The target is an MmcQ/YjbR family DNA-binding protein from the Terrabacteria group, with the sequence: MTFAQLRLLCLSLPEVEERETWGEATFRVREKIFLMGSPEGERVSVKASLDDQAGLIEMDPSTFAISAYTGRYGWVTVTLETVAPDLMHRLVTAAWKRTATKRAVAQYEAAATSSTPGAAPPSAGTSARSRAGAPRLRTPRSSR

The starting binder is a nanobody of 112 residues: EVQLVESGGGLVQAGGSLRLSCVASGISLKNSILAWYRQPPGNERDWVATIGDDVTIYADSVKGRFTVSRDNAKNTLYLQMNSLEPEDTATYYCWDYKRIIWGQGTLVTVSS

The site is largely helical and brings together three stretches of the target: Met1 to Pro14, Pro85 to His89, and Gln107 to Ala111. The nanobody's CDR1 and CDR2 cover the area around target Leu8, its framework Trp47 rests on target Pro85, Asp86 and His89, and its CDR3 reaches from target Ser12 across to Tyr108. Numbering is sequential along each chain and follows no antibody scheme. All structures and effects on binding are computed estimates, not measurements. Each mutant is made from and compared with the best design so far, called the incumbent, and swaps always concern the binder.

The first mutant is T56L+K98Q. Thr56 in CDR2 forms a backbone hydrogen bond to target Gln5, and Lys98 in CDR3 hydrogen-bonds to the backbone of target Leu11 and Leu13. Predicted affinity decreases sharply. The mutant cannot be placed reliably on the target, so its contacts are unknown. Losing the lysine's charged amine, a good partner for backbone carbonyls, may matter, but the two swaps cannot be separated.

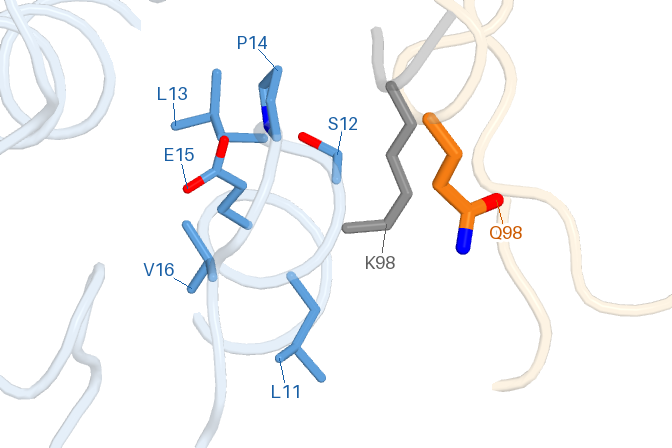
K98Q laid onto the incumbent's pose, with the old side chain gray, the new one orange and target residues Leu11 to Val16 blue. In every panel, a dashed line is a polar contact in that particular model; only those that persist from model to model count as bonds in the text.

In G52N+I100K, the swaps replace a CDR2 glycine that only grazes target Leu8 and a CDR3 isoleucine lying against target Pro14, Gln107, Tyr108 and Ala111. The modelled interaction gets weaker. Asn52 meets Leu8, but Lys100 keeps only Ala111, and in the shifted pose binder Trp95 loses target Tyr108. A charged side chain probably suits this largely nonpolar patch less well than isoleucine.

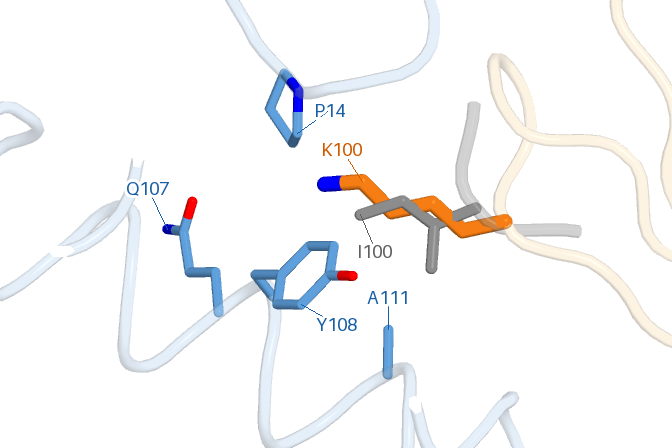
I100K beside target Pro14, Gln107, Tyr108 and Ala111.

Y58F+A59R alters two CDR2 residues at the rim, where Tyr58 brushes target Pro85 and Ala59 hardly reaches target Asp86. The pair is expected to enhance affinity, and this mutant becomes the incumbent. Phe58 stays peripheral, whereas Arg59 lies along Asp86 and forms a salt bridge with it. Binder Asp60 trades its backbone hydrogen bond to Asp86 for contact with Pro85. A positive charge next to two closely placed acids is a plausible source of the gain.

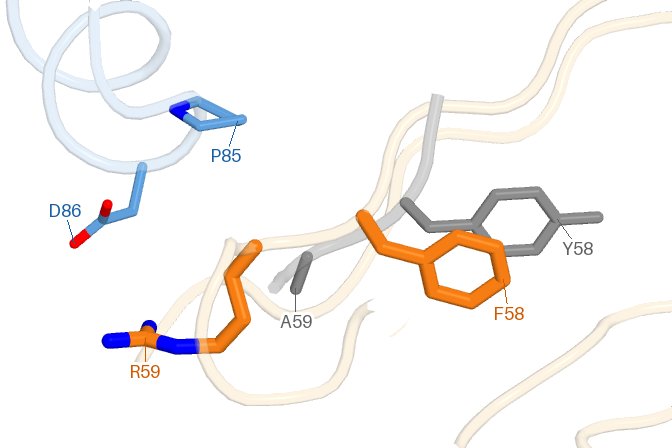
Y58F+A59R with target Pro85 and Asp86.

The same positions change in F58D+R59Y, starting from Phe58 at the edge of target Pro85 and Arg59 paired with target Asp86. This mutant is disfavored by the calculation. Tyr59 still touches Asp86 but offers no salt bridge, the pose moves, and binder Ile57 leaves target Met1 and Pro85. Removing a positive charge while adding a negative one near Asp86 probably worsens the electrostatic match.

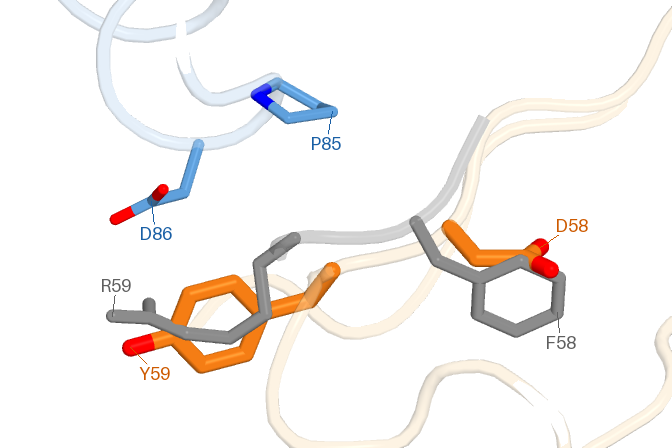
F58D+R59Y with target Pro85 and Asp86.

F58Y+Y97F restores the tyrosine at the fringe of target Pro85 and removes the hydroxyl from CDR3 Tyr97, which rests on target Ser12. Predicted affinity increases, and both swaps are carried forward. Tyr58 remains marginal, while Phe97 contacts target Leu13 as well as Ser12. The nanobody resettles so that its framework Tyr37 meets target His89 and Tyr108 and hydrogen-bonds to the latter, although binder Lys98 loses its bond to target Leu11. The benefit may come as much from this framework contact as from the new ring.

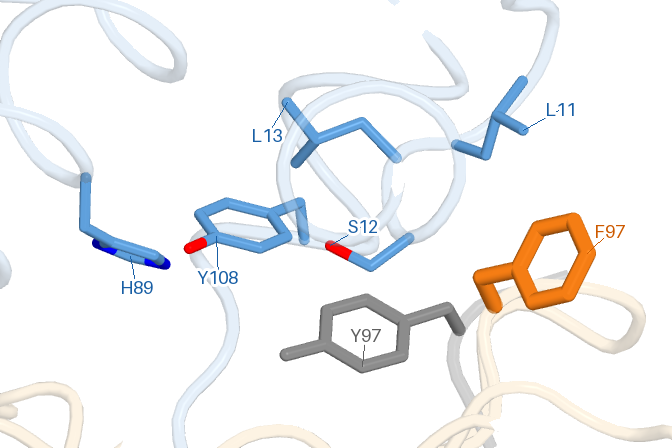
Y97F among target Leu11, Ser12, Leu13, His89 and Tyr108.

W95N+I100E makes two CDR3 residues polar. Trp95 lies against target Pro14 and Tyr108, and Ile100 against target Pro14 and Gln107. The combination is predicted to be damaging. Asn95 finds no lasting partner, Glu100 only skims the surface, and a change in pose separates binder Tyr37 from Tyr108. The target's proline and tyrosine rings appear to need hydrophobic cover that neither replacement supplies.

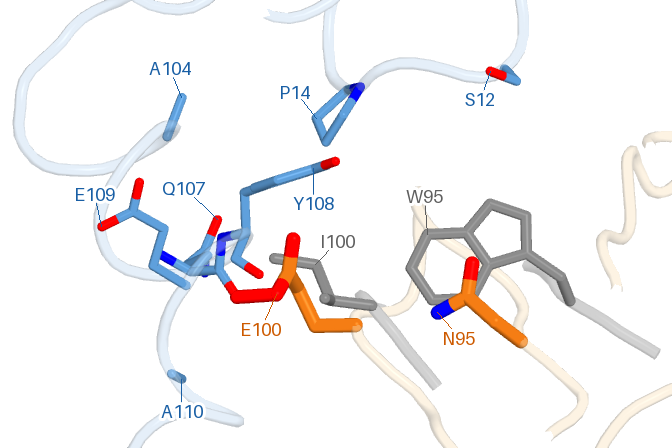
W95N+I100E facing target Ser12, Pro14, Gln107 and Tyr108.

G52T+T56I puts β-branched side chains in place of Gly52, just within reach of target Leu8, and Thr56, whose backbone bonds to target Gln5. The modelled interaction gets much weaker. Thr52 presses on Leu8 and Ile56 keeps the backbone bond, but the nanobody shifts and its Trp102 loses target Gln107 and Tyr108. Crowding in CDR2 may tilt the binder away from the other end of the site.

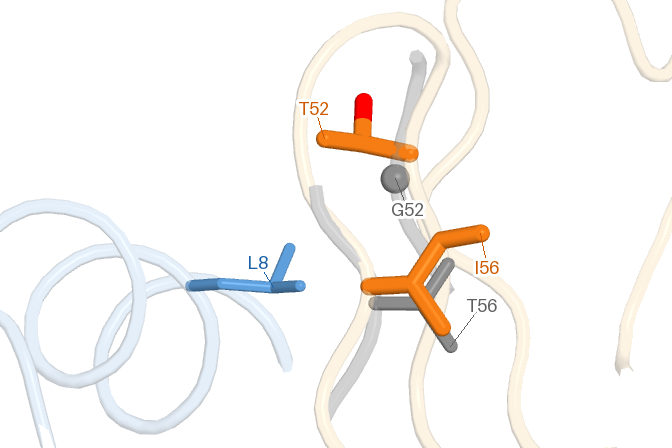
G52T+T56I near target Leu8.

With G52K+I100G, a side chain is added where Gly52 grazes target Leu8, and one is removed where Ile100 covers target Pro14 and Gln107. This is expected to reduce affinity greatly. Lys52 reaches Leu8, but Gly100 retains only a faint contact with Gln107, and binder Phe97 loses target Leu13. Uncovering Pro14 is a likely cost, though the lysine may contribute too.

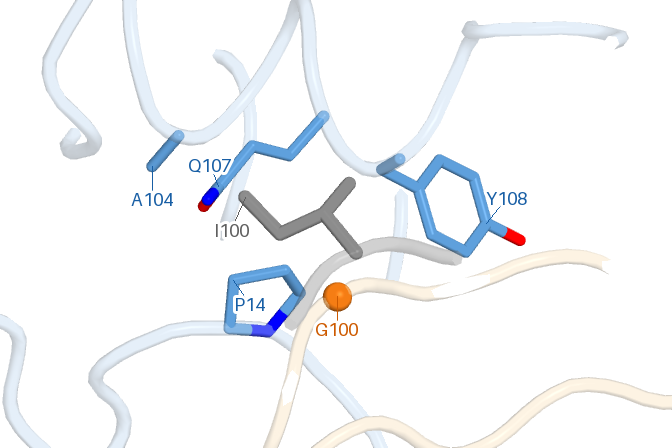
I100G with target Pro14, Ala104, Gln107 and Tyr108.

The mutant T56M+F97G replaces Thr56, bonded through its backbone to target Gln5, and Phe97, which sits on target Ser12 and Leu13. The calculation favors it, making it the new incumbent. Met56 preserves the backbone bond, and Gly97 has only light contact with target Ser12, Leu13 and Pro14. The contacts do not explain the gain, but they suggest that a ring at position 97 is dispensable.

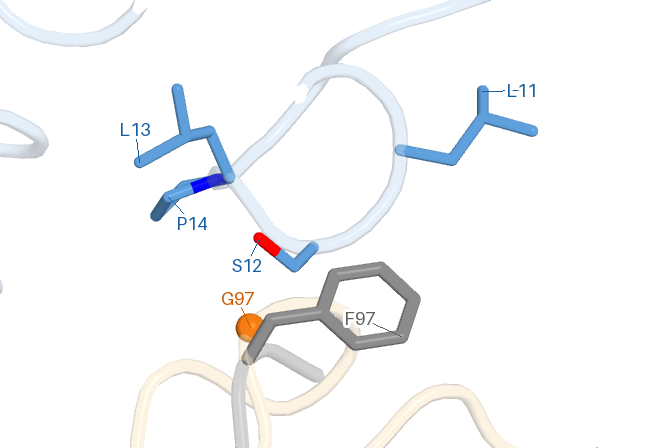
F97G alongside target Leu11, Ser12, Leu13 and Pro14.

R59A+I100P exchanges the arginine that pairs with target Asp86 and the isoleucine over target Pro14 and Gln107. Predicted affinity is essentially unchanged, so the incumbent stays. Pro100 keeps both partners, consistent with a preference for nonpolar side chains there. Ala59 gives up the salt bridge, while binder Asp60 regains its backbone hydrogen bond to Asp86. The bridge thus seems inessential here, perhaps because that bond or the proline compensates.

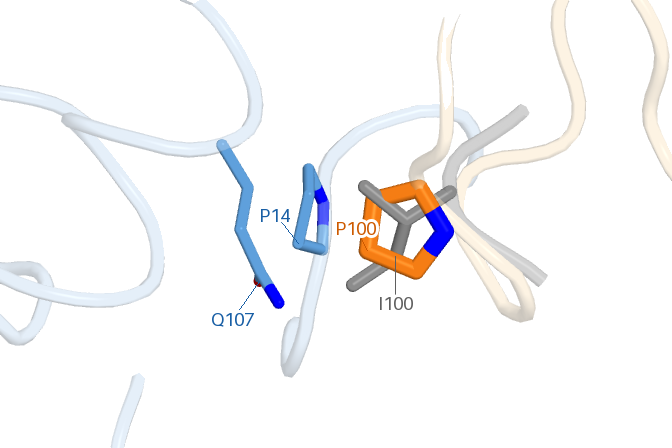
I100P against target Pro14 and Gln107.

In I51M+I57E, Ile51 starts with little contact to target Leu8, whereas Ile57 spans target Met1, Gln5, Leu9 and Pro85. The swaps are predicted to be tolerated, without displacing the incumbent. Met51 remains marginal, and Glu57 loses Leu9 but holds the rest. This position may be exposed enough for the glutamate's methylenes to lie on the target while its charge stays solvated.

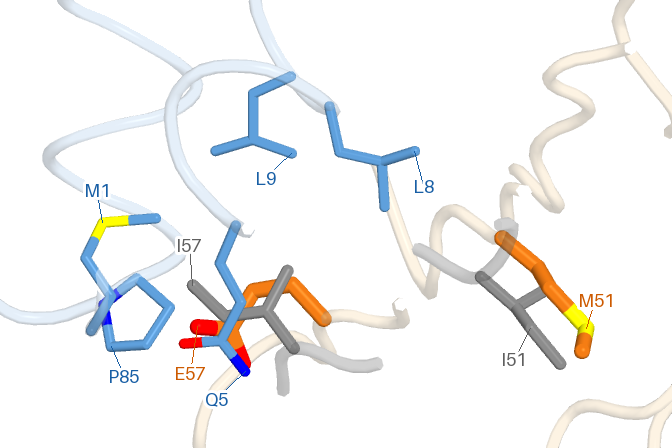
I51M+I57E with target Met1, Gln5, Leu8, Leu9 and Pro85.

T50I+G97V adds hydrophobic bulk at Thr50, which contacts target Leu8, and at Gly97, which skims target Ser12 to Pro14. The modelled interaction stays about as strong, and neither swap is kept. Ile50 extends to target Leu9 and Ser12, and Val97 settles onto the stretch the glycine skimmed. Binder Trp47 and Asp60 gain hydrogen bonds to target Asp86, but Trp47 loses Leu9 and binder Tyr37 loses target His89. The gains and losses apparently cancel.

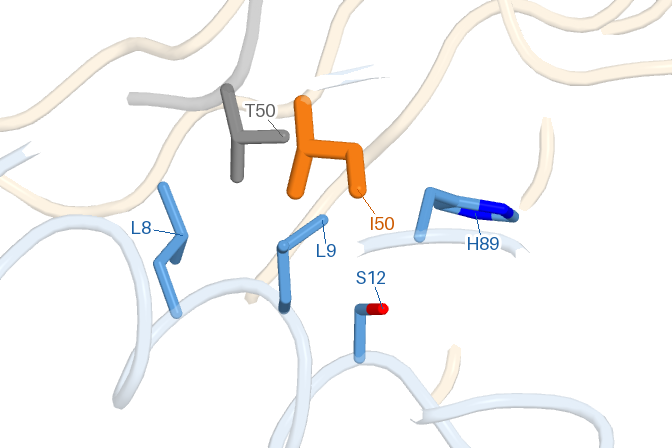
T50I among target Leu8, Leu9, Ser12 and His89.

I33L+G97H changes CDR1 Ile33, seated on target Leu8, Leu11 and Ser12, together with Gly97 and its light contact with target Ser12 to Pro14. The mutant is strongly disfavored by the calculation. Leu33 keeps the same partners and His97 rests on Ser12, but the pose changes and binder Arg45 loses its hydrogen bond to the backbone of target Tyr108. Size alone is an unlikely cause, since earlier incumbents carry larger rings at 97. The polar imidazole or the altered branching at 33 could be responsible.

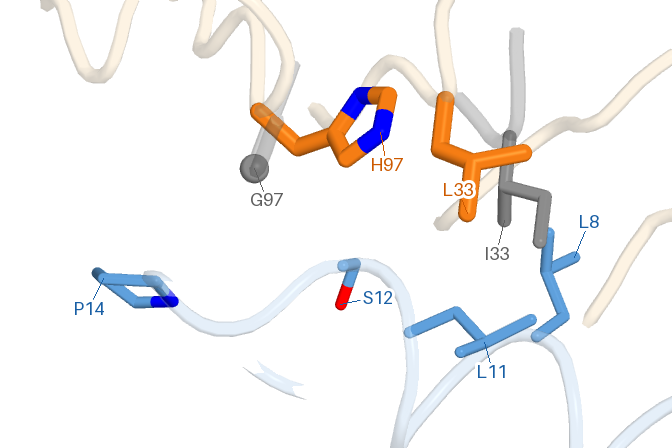
I33L+G97H with target Leu8, Leu11, Ser12 and Pro14.

T50I+R59K acts on Thr50, next to target Leu8, and on Arg59, the partner of target Asp86. The calculation finds little difference, and the incumbent is retained. Lys59 maintains the salt bridge. Ile50 again adds target Leu9 and Ser12, while binder Tyr37 loses target His89 and binder Trp47 trades Leu9 for a hydrogen bond to Asp86. Because this pattern accompanies both T50I mutants, the isoleucine probably gains its contacts at its neighbors' expense.

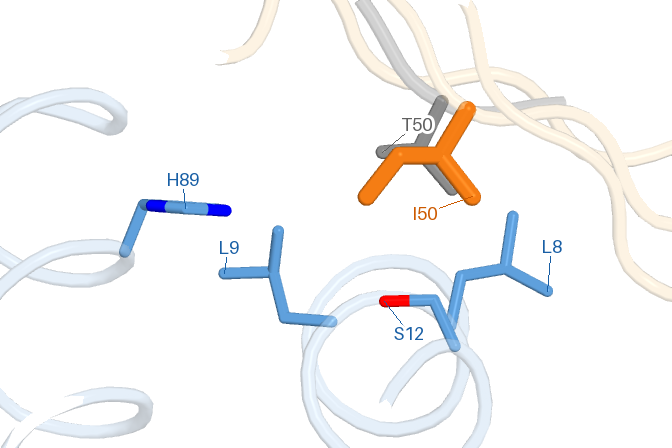
T50I beside target Leu8, Leu9, Ser12 and His89.

G52R+I100F enlarges both Gly52, at the margin of target Leu8, and Ile100, on target Pro14 and Gln107. Predicted affinity holds roughly level, and the swaps are not adopted. In a shifted pose, Arg52 lies against Leu8, while Phe100 keeps the isoleucine's partners and adds target Leu13 and a backbone hydrogen bond to Gln107. Position 52 can therefore accept a side chain in some settings, although a gain from the phenylalanine could be masking a cost.

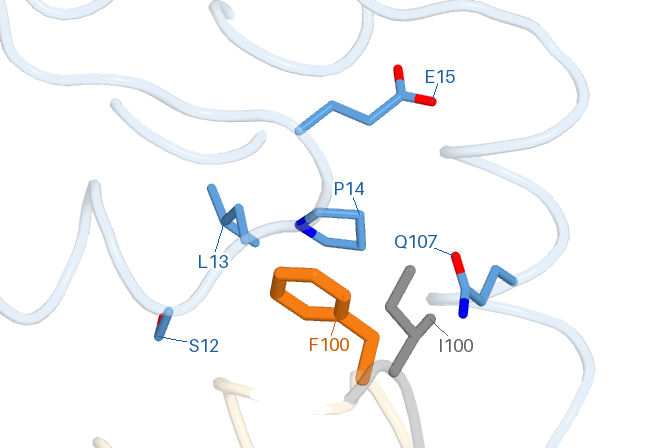
I100F with target Ser12 to Glu15 and Gln107, the incumbent laid onto the mutant's pose.

T50V+W95T replaces Thr50, on target Leu8, and Trp95, which covers target Pro14 and Tyr108 and hydrogen-bonds to the backbone of target Ser12. The pair is expected to reduce affinity. Val50 adds target Leu9, but Thr95 makes no stable contact, and as the pose moves, binder Tyr37 and Arg45 both let go of Tyr108. Since the larger isoleucine is tolerated at 50, loss of the indole is the likelier cause.

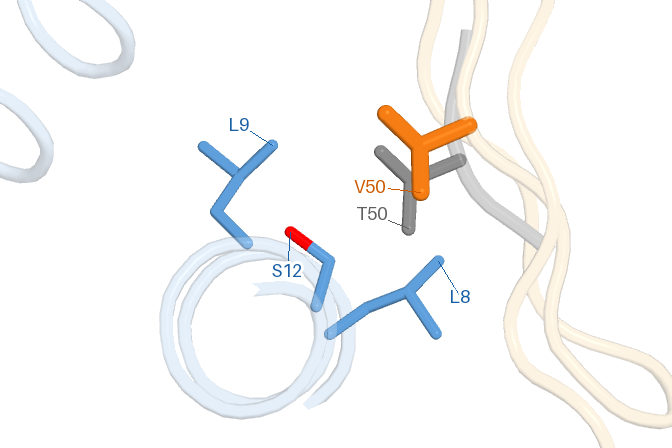
T50V next to target Leu8, Leu9 and Ser12.

I33Q+I51M involves Ile33, on target Leu8, Leu11 and Ser12, and Ile51, which scarcely reaches Leu8. The change is predicted to be neutral, leaving the incumbent in place. Despite some movement of the pose, Gln33 touches the same residues and Met51 stays peripheral. Position 33 apparently need not be strictly hydrophobic.

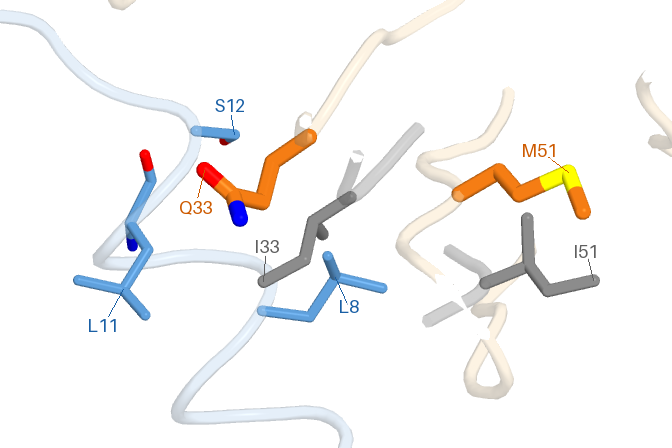
I33Q+I51M with target Leu8, Leu11 and Ser12.

G52V+M56Q changes Gly52, in slight contact with target Leu8, and Met56, whose backbone bonds to target Gln5. The mutant is predicted to be severely damaging. No dependable binding pose emerges, so new contacts cannot be assigned. The result resembles that with threonine at 52 and hints that β-branching fits poorly there, although position 56 changes in both cases.

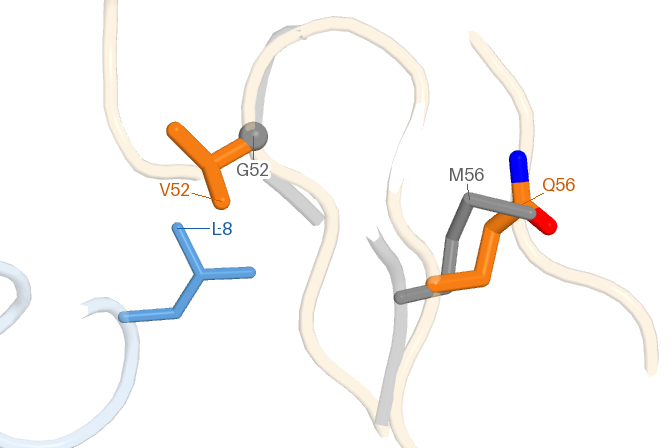
G52V+M56Q laid onto the incumbent's pose near target Leu8.

The best design overall is the incumbent established by T56M+F97G. It differs from the start by T56M+A59R+Y97G, its interface is modelled with confidence, and its predicted affinity is much higher. Its sequence is: EVQLVESGGGLVQAGGSLRLSCVASGISLKNSILAWYRQPPGNERDWVATIGDDVMIYRDSVKGRFTVSRDNAKNTLYLQMNSLEPEDTATYYCWDGKRIIWGQGTLVTVSS

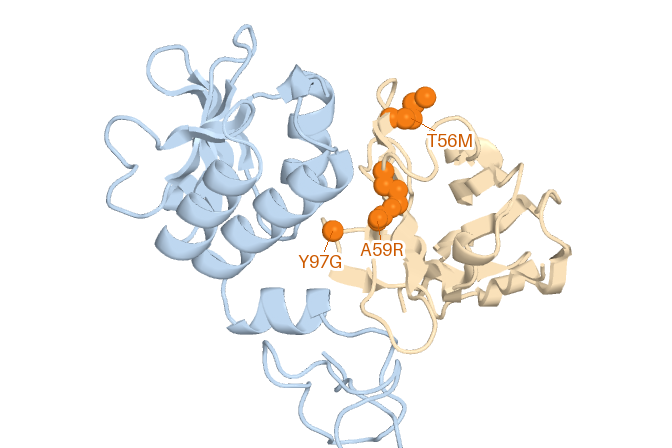
The whole complex, with the target pale blue, the binder pale orange and the T56M+A59R+Y97G positions as orange spheres.

The predictions favor a binder that covers two nonpolar areas of this target. Around target Pro14 and Tyr108, they favor tryptophan at binder position 95 and a nonpolar residue at 100, whether isoleucine, proline or phenylalanine. The framework supports this area, with binder Tyr37 bonding to target His89 and Tyr108, and binder Arg45 and Trp102 bonding to the target backbone between Gln107 and Ala110. Around target Leu8, Leu9 and Pro85, the cover comes from binder Ile33, Trp47, Thr50, Val55 and Ile57. This area seems more forgiving, accepting glutamine at 33 and glutamate at 57, while extra bulk at 50 brings no net predicted gain.

At the rim, arginine or lysine at binder position 59 complements target Asp86 without being indispensable. Methionine at 56 and glycine at 97 are favored as a pair, and Gly52 and Lys98 are the safest choices at their positions. The calculations disfavor mutants with small polar residues at 95, charge or glycine at 100, β-branching at 52, or a more acidic surface facing target Asp86, as well as the combination of Leu33 and His97. Because every swap is made alongside another, these preferences remain inferences, but they suggest that a new local contact is worth little if it pulls the framework away from target Tyr108.